# Reading the binder interface on an asymmetrical Ap4A hydrolase

This site mixes greasy and charged surface at close quarters. Leu30, Leu73, Tyr75 and Ile77 on the target offer hydrophobic contact, but Arg32, Lys38, Arg79 and Arg81 sit among them, along with backbone groups that can hydrogen-bond. A binder has to bury the first kind without stranding the second.

The target is bis(5'-nucleosyl)-tetraphosphatase [asymmetrical], an enzyme that cleaves the dinucleotide Ap4A. The binder is a 65-residue, three-helix minibinder. Structures and binding changes alike come from computer prediction; nothing here was measured at the bench.

Target sequence: MKTVHEYSAGSIIYRINKNEIEFLLVQSMLNRTWGFPKGHLEAGENNVQAAKREVYEEVGLRPNYDFNFKESLTYKITRDRLKTVTLFLSEFIPTQKIKLQKSEIGASKWVNLEEASKCLHYEELNEAQDYIKNEISR

Starting binder, the first template: MREYEFVSGFEPEELEEFYEVLRDSAKKGLDLALLADVIFEWIEPEDYEKHRAEIQELAREILAE

Predicted starting complex, target first:
Amino acid sequence: MKTVHEYSAGSIIYRINKNEIEFLLVQSMLNRTWGFPKGHLEAGENNVQAAKREVYEEVGLRPNYDFNFKESLTYKITRDRLKTVTLFLSEFIPTQKIKLQKSEIGASKWVNLEEASKCLHYEELNEAQDYIKNEISR
Amino acid sequence: MREYEFVSGFEPEELEEFYEVLRDSAKKGLDLALLADVIFEWIEPEDYEKHRAEIQELAREILAE
């Protein structure tokens, strides 16, 4: 029996605002939930290439990536279909403007960790916050 | 657990697999958005708009278990 395996990649995008770490959330047009910009790998892409392309397509940004941080999650879609989502970390560059791809993204917002946890049920964002704090203190 | 209109046409074995997959995915740590995406994979594209609110509600319910 053959298992079909799908891959998506994207990025957690953050900024430092008034000494607070904030994360960029996007609202999916499809299901109206809040999450991170991401999408399926295209033929021939690796995760890094896909993440950069999807972030640019969905929110119009070319942020400053830190590829030493990544998180991956693998789960079933059906008994015979698996999907892996890989998220990298990147810092928003203040001179850039968010330009949403309206066919995919209905809205965006900047939230702190507490607000993000209300939207997402995503405890692994604590790891991103801790990583960012360590990088800032260097 | 609330009964949802979008599963009313599922065969018994299909319904069993559907909830098995959802609960397993929640235990793996999927957030609301990813779990909703999983649910949408079980629905015909033409029905997405009709059931979007129910899908979000089911995703929240599964995560609260």
């Amino acid at each position: 029996m053959k298992t079909v395996h799908e891959y998506s990649a994207g990025s957690i995008i953050y900024r430092i605002n008034k000494n607070e770490i904030e994360f960029l959330l996007v609202q999916s047009m499809l299901n109206r939930t809040w999450g991170f910009p991401k999408g399926h790998l295209e033929a021939g892409e690796n995760n890094v290439q896909a993440a950069k392309r999807e972030v640019y397509e969905e929110v119009g940004l070319r942020p400053n990536y830190d590829f030493n941080f990544k998180e991956s999650l693998t789960y079933k879609i059906t008994r015979d279909r698996l999907k892996t989502v890989t998220l990298f970390l990147s810092e928003f560059i203040p001179t850039q403007k968010i330009k949403l791809q309206k066919s995919e993204i209905g809205a965006s917002k900047w939230v702190n960790l507490e607000e993000a946890s209300k939207c997402l049920h995503y405890e692994e964002l604590n790891e991103a916050q801790d990583y960012i704090k360590n990088e800032i203190s260097r | 657990m609330r009964e949802y209109e979008f599963v009313s046409g599922f065969e018994p074995e299909e319904l069993e697999e559907f909830y098995e997959v959802l609960r397993d995915s929640a235990k793996k740590g999927l957030d609301l958005a990813l779990l909703a995406d999983v649910i949408f994979e079980w629905i015909e594209p033409e029905d997405y708009e009709k059931h979007r609110a129910e899908i979000q509600e089911l995703a929240r319910e599964i995560l609260a278990e």

Each mutant below is built on the template, meaning the best design so far.

## Where the loop meets helix 2

The first mutant combines L30A, L32V and A33R. In the template, the binder's loop residue Leu30 packs against the target's Leu73 and Tyr75. Leu32, at the start of helix 2, packs on Thr33 and pairs backbone to backbone with Leu120, while Ala33 only grazes the target's Asn31 to Gly35 stretch. The triple mutation is predicted to compromise affinity for the target severely, so the template stays put. The model finds no trustworthy placement for the new side chains. A likely factor is size: two greasy residues shrink while a long, charged one enters a tight spot.

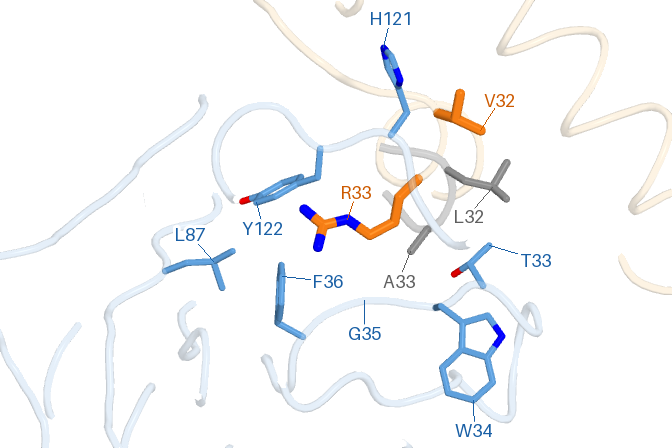
Close-up of A33R and L32V, with old side chains in gray, new ones in orange and target residues including Thr33, Trp34 and His121 in blue. Here and below, any dashes link polar atoms that lie close in one sampled model; the text follows the consensus of the predictions, so the two can differ.

The next mutant is gentler on paper: L30I, L32I and A33V, at the same three positions with the same starting contacts. With these in place, the binder appears to underperform the template by a wide margin, again as a prediction, and none is kept. Ile30 still reaches the target's Leu73 and Tyr75. Ile32 and Val33 now both pack on Leu120, but residue 32 loses its backbone pairing there, and Gln56 loses its hydrogen bond to the backbone of Asn31. Perhaps the bulkier Val33 crowds the start of the helix, though the three changes can't be separated.

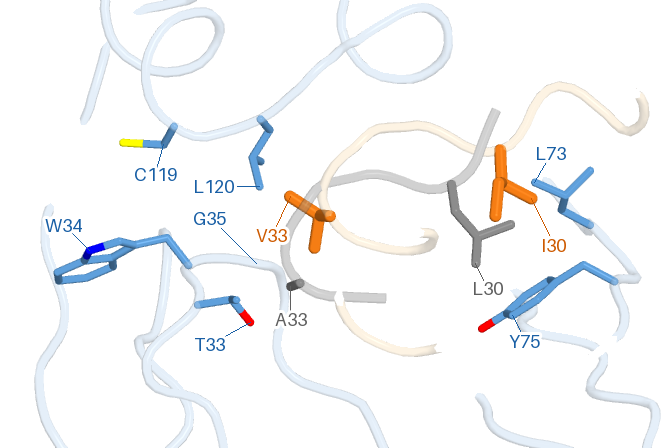
Close-up of A33V and L30I beside the target's Trp34, Leu73, Tyr75 and Leu120.

L30F, D37G and E41R come next. Leu30 has the contacts already described. On helix 2, Asp37 hydrogen-bonds to the target's Asn31 and forms a salt bridge with Lys38; Glu41 packs on Ile77 and forms a salt bridge with Arg81, despite lying near the like-charged Glu6. This form of the binder is predicted to grip the target far less tightly, and the template is unchanged. No reliable pose emerges, so there are no new contacts to read. Charge offers a plausible reason: two acids facing basic residues are gone, and one has become an arginine.

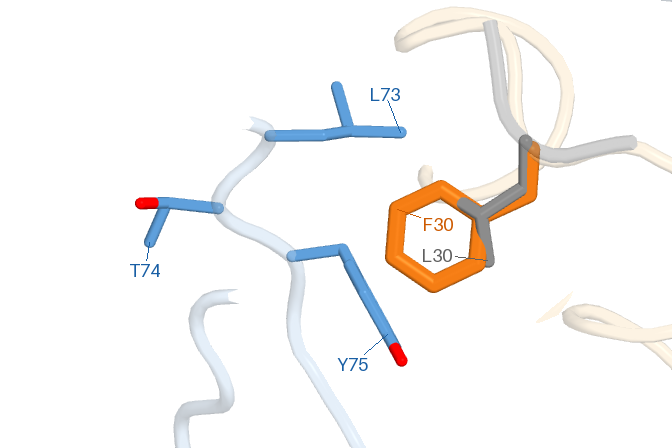
Close-up of L30F, laid onto the earlier design's pose, near the target's Leu73, Thr74 and Tyr75.

Now A33G, E49M and H51Y. Ala33 touches the target only lightly, and Glu49 and His51, both on helix 3, have no lasting contact with it. The mutant, modelled in complex with the target, is seemingly a stronger binder, and all three mutations enter the template. Gly33 still just skims Asn31, Thr33 and Trp34, and residues 49 and 51 remain out of steady contact. Elsewhere Leu32 picks up His121, while Phe40 lets go of Leu30 and Leu63 of His121. These contacts don't account for the gain, and no single mutation can claim it.

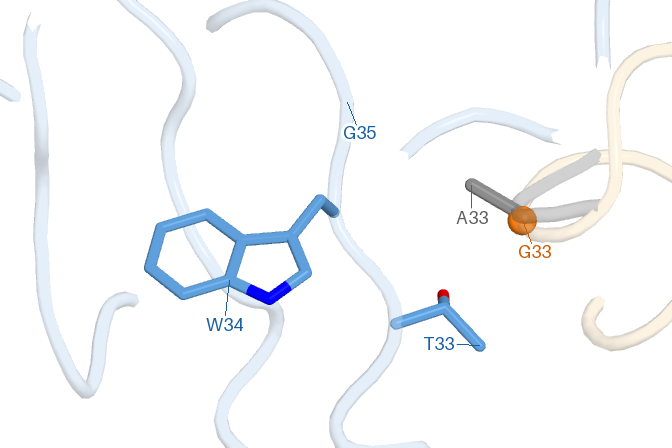
Close-up of A33G near the target's Thr33, Trp34 and Gly35.

## Helix 3 and the Met29–Thr33 stretch

The mutant with E41W, Y48F and R52Q alters one helix 2 residue and two on helix 3. Glu41 has its salt bridge to the target's Arg81, Tyr48 packs on Leu30, and Arg52 packs on Asn31 and Arg32 even though Arg32 carries the same charge. What this set does to predicted binding is leave it about as it was, so the template is retained. Trp41 packs on Ile77, Thr78 and Arg81, Phe48 keeps Leu30, and Gln52 hydrogen-bonds to the backbone of Leu30 while packing on Arg32. Broad aromatic contact may make up for the lost charge pair at 41.

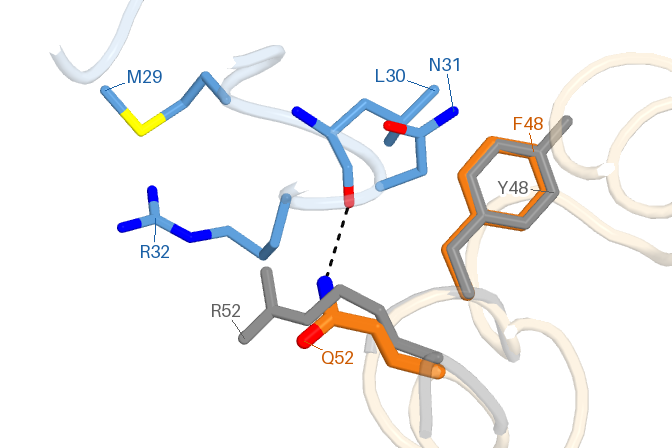
Close-up of R52Q and Y48F near the target's Met29, Leu30, Asn31 and Arg32.

S25A, G33S and Q56F follow. Ser25, on helix 1, hydrogen-bonds to the backbone of the target's Lys76; Gly33 makes light contact; Gln56, on helix 3, hydrogen-bonds to the backbone of Asn31 and packs on Thr33. When these are applied, contact with the target should persist at about the same strength, and the template carries on without them. Ala25 barely reaches Tyr75, Ser33 hydrogen-bonds to the backbone of Trp34, and Phe56 keeps only its packing on Thr33. Arg52 gains backbone hydrogen bonds at Asn31 and Arg32, so polar losses and gains may roughly cancel.

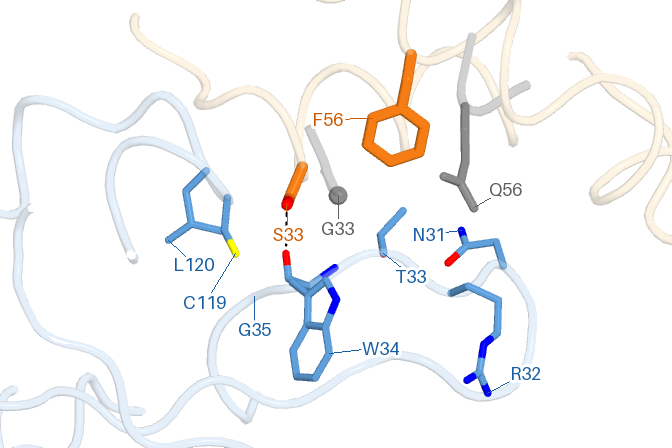
Close-up of G33S and Q56F near the target's Asn31, Thr33, Trp34 and Leu120.

## The inner face of helix 2 and the charged rim

Next are E16R, L34I and F40L. Glu16, on helix 1, brushes the target's Arg79. On helix 2, Leu34 lightly touches Lys38, Leu73, Tyr75 and Val85, and Phe40 packs on Asn31. The combination is predicted to compromise affinity for the target heavily, and the template doesn't move. Arg16 has no steady contact, Ile34 packs on Tyr75, and Leu40 shifts to Leu30. Leu32, itself unmutated, loses both its backbone pairing with Leu120 and its packing on His121. Swapping an acid for a base near Arg79 is unfavorable on charge grounds, but may be only part of the story.

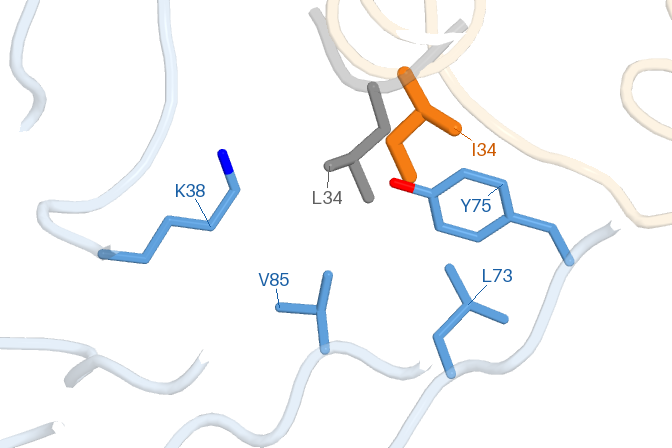
Close-up of L34I near the target's Lys38, Leu73, Tyr75 and Val85.

The same face is tested by L34F and A36G, joined by R52K on helix 3. Leu34 makes its light contacts, Ala36 packs on the target's Asn31, and Arg52 packs on Asn31 and Arg32. With the three in place, the binder appears, by prediction, to fall far behind the template, which stands. The model gives no dependable pose. A larger aromatic at 34 may not fit where leucine does, though the glycine and lysine changes could matter just as much.

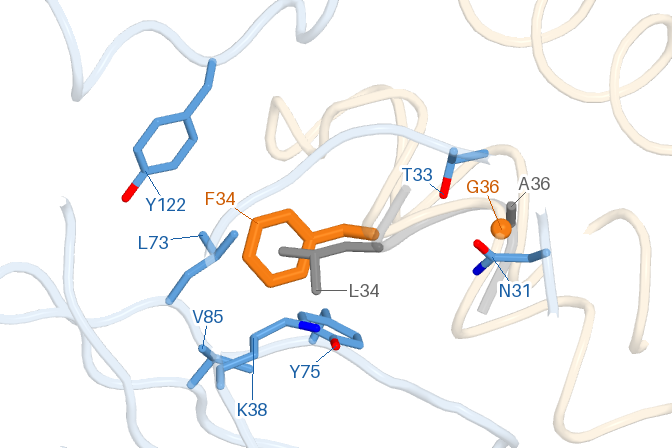
Close-up of L34F and A36G near the target's Asn31, Lys38, Leu73 and Tyr75.

A double mutant, E17R and E41D, works on the acidic residues. Glu17, on helix 1, packs on the target's Arg79 and hydrogen-bonds to its backbone; Glu41 pairs with Arg81. This form is predicted to hold the target much less tightly, so neither mutation is adopted. Again there is no confident placement to inspect. Arg17 would bring positive charge up to Arg79, and Asp41 keeps its charge on a shorter side chain; the first looks like the greater liability, but the pair was not split.

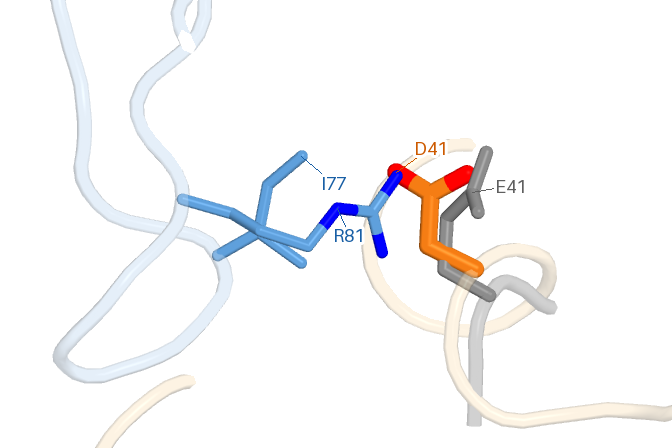
Close-up of E41D near the target's Ile77 and Arg81.

K28Y and D37Q are also tried as a pair. Lys28, at the end of helix 1, skims the target's Leu73, Thr74 and Tyr75, while Asp37 holds both Asn31 and Lys38. The mutant, modelled in complex with the target, is seemingly a much weaker binder, and the template remains. Tyr28 does pack on Tyr75, but Gln37 keeps only a hydrogen bond to Lys38, and Leu32, Ala36 and Gln56 all lose packing. Glutamine is neutral, so it can't replace the salt bridge, a probable contributor to the loss.

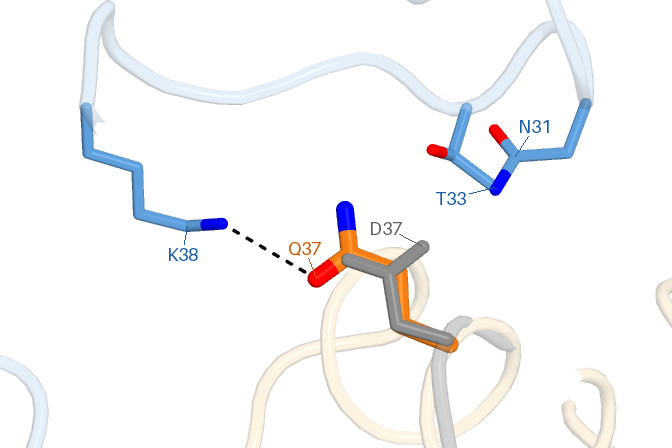
Close-up of D37Q near the target's Asn31, Thr33 and Lys38.

## Both ends of helix 2

L32I returns, this time with Q56R. Leu32 now packs on the target's Thr33 and His121 and pairs with the backbone of Leu120; Gln56 has its contacts at Asn31 and Thr33. What the pair does to predicted binding is weaken it, and the template is kept. Yet Ile32 retains everything and adds packing on Leu120, and Arg56 keeps its hydrogen bond and adds Arg32. The contact list doesn't explain the drop; one possibility is that Arg56 sets positive charge beside Arg32.

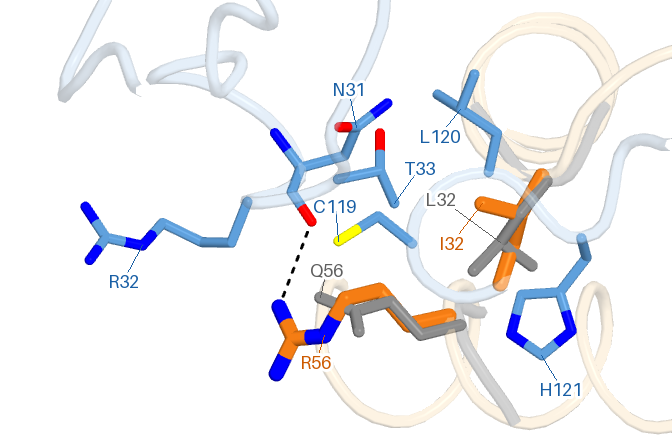
Close-up of L32I and Q56R near the target's Asn31, Arg32, Leu120 and His121.

In E41S, R52L and R60Q, three charged residues become neutral. Glu41 and Arg52 have the roles given above, and Arg60, on helix 3, packs on the target's His121. When these are applied, contact with the target should weaken, so the template is unaltered. Ser41 barely touches Ile77 and Arg81, Leu52 packs on Asn31 alone, and Gln60 has no steady contact. Asp37 also loses its salt bridge with Lys38. Serine brings neither the charge of glutamate nor the bulk of tryptophan, which may be why 41 suffers here.

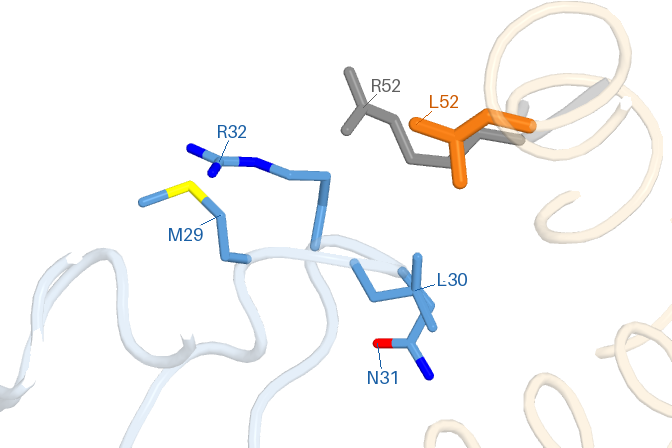
Close-up of R52L near the target's Met29, Leu30, Asn31 and Arg32.

K28M, A36M and W42L swap in flexible or smaller greasy side chains. Lys28 grazes the target's Leu73 to Tyr75, Ala36 packs on Asn31, and Trp42, toward the end of helix 2, packs on Thr78 and hydrogen-bonds to the backbone of Ile77. Together they are predicted to cost a large share of affinity, and none is retained. Met28 and Leu42 make only slight contact, Met36 holds Asn31, and Glu17 loses Arg79. Leucine is smaller than tryptophan and has no side-chain hydrogen bond to give, which plausibly hurts.

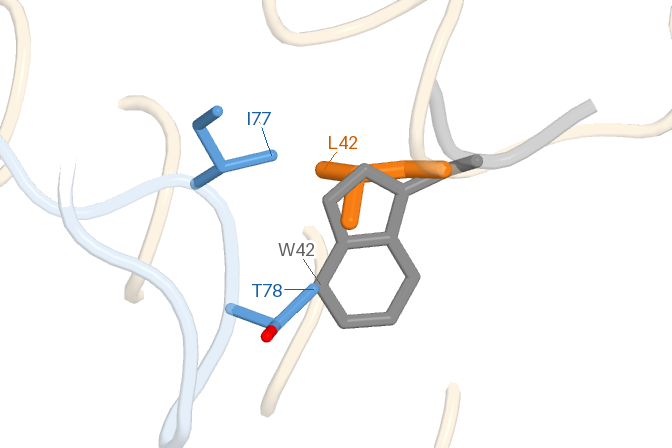
Close-up of W42L near the target's Ile77 and Thr78.

L32R, E41N and W42E put polar groups at three contact positions: Leu32 at the target's Thr33, Leu120 and His121, Glu41 at Arg81, and Trp42 at Ile77 and Thr78. With these in place, the binder appears in prediction to trail the template badly, and the template holds. No pose is confident enough to describe. Charged side chains replacing a leucine and a tryptophan would give up greasy contact, a reasonable but untested explanation.

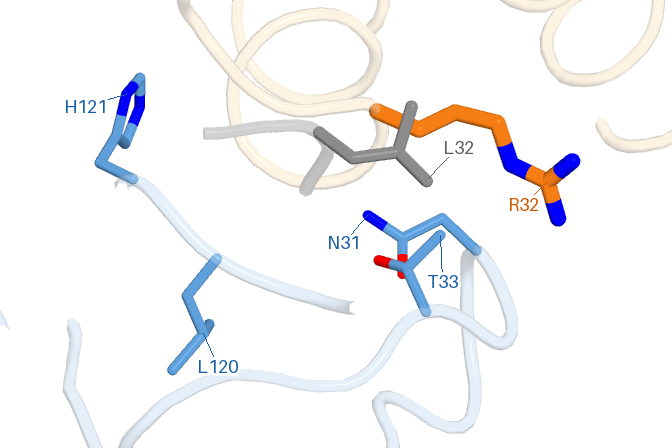
Close-up of L32R near the target's Asn31, Thr33, Leu120 and His121.

## Helix 1, the loop and the outer face of helix 3

V21I and D31S are subtle by comparison. Val21, on helix 1, packs on the target's Lys76, Ile77 and Thr78; Asp31, in the loop, packs on Leu120 and Tyr122. This form is predicted to grip the target more tightly, and both mutations join the template. Ile21 covers the same three residues, Ser31 keeps Tyr122 but not Leu120, and Ser25 drops its hydrogen bond to Lys76. Isoleucine's slightly larger greasy surface could help, though the contacts alone don't show why the pair improves.

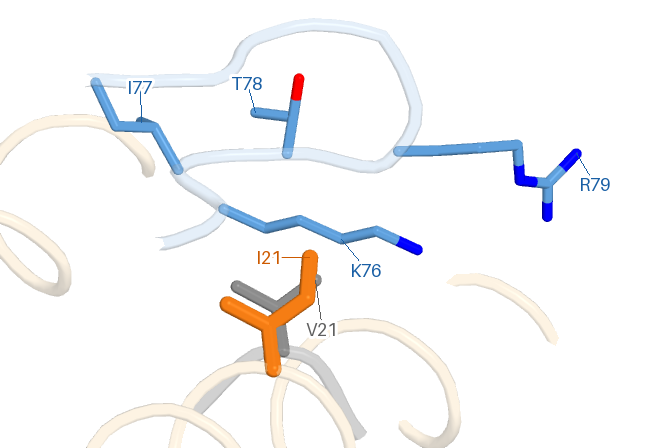
Close-up of V21I near the target's Lys76, Ile77, Thr78 and Arg79.

F40M, A53D and I55K come together. Phe40 packs on the target's Asn31, while Ala53 and Ile55, on helix 3, have no steady contact. Modelled in complex with the target, the mutant is seemingly a stronger binder, and all three are carried into the template. Met40 packs on Leu30, Asp53 forms a salt bridge with Arg32, and Lys55 hydrogen-bonds to the backbone of Leu30 and packs on Asn31. Opposite charge at Arg32 is a sensible source of some of the gain, but the three are not separated.

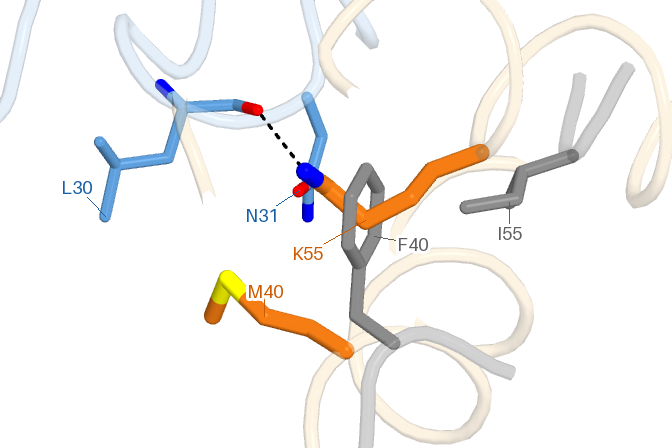
Close-up of F40M and I55K near the target's Leu30 and Asn31.

This last template is the best design overall, predicted to bind far better than the start. It carries V21I, D31S, A33G, F40M, E49M, H51Y, A53D and I55K.

Final binder: MREYEFVSGFEPEELEEFYEILRDSAKKGLSLGLLADVIMEWIEPEDYMKYRDEKQELAREILAE

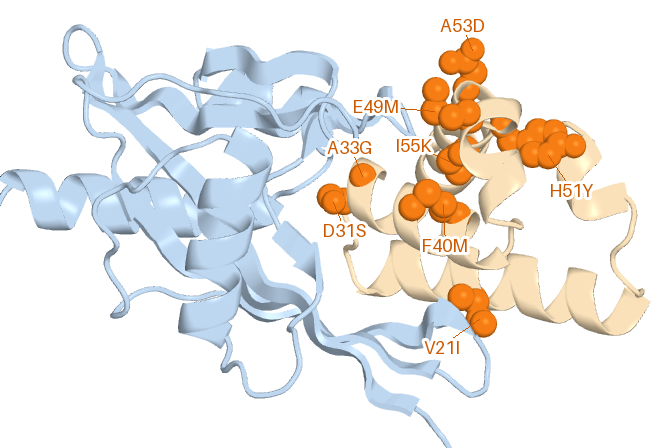
The whole final complex, target in pale blue and binder in pale orange, with the side chains that differ from the start as orange spheres.

## What this target wants from a binder

The predictions favor leucine at binder positions 30, 32 and 34, facing the target's Leu73 and Tyr75, the Thr33 and Leu120 area, and Lys38. Every replacement tried there came with a predicted loss, even isoleucine, but always alongside other mutations. Position 33 favors something small: glycine sits in the best design and serine is tolerated, while mutants with valine or arginine fare badly.

Along helix 2, keep Asp37 for Asn31 and Lys38, and Trp42 for Ile77 and Thr78. Glutamate at 41 suits Arg81; tryptophan seems an acceptable stand-in, whereas mutants with arginine, aspartate, serine or asparagine do worse. Alanine at 36 is the safe choice over glycine or methionine. Position 40 accepts methionine, at least in the final combination.

On helix 1, Glu17 belongs opposite Arg79, and a greasy residue at 21 covers Lys76 to Thr78. On helix 3, an acid at 53 answers Arg32 and a lysine at 55 reaches the Leu30 backbone. Arginine at 52 works and glutamine may serve too, but lysine and leucine appear only in weaker mutants.

What to avoid is added positive charge near Arg79 or Arg81, and bulk at position 33. Because nearly every lesson comes from grouped mutations, treat each as a lead to test singly.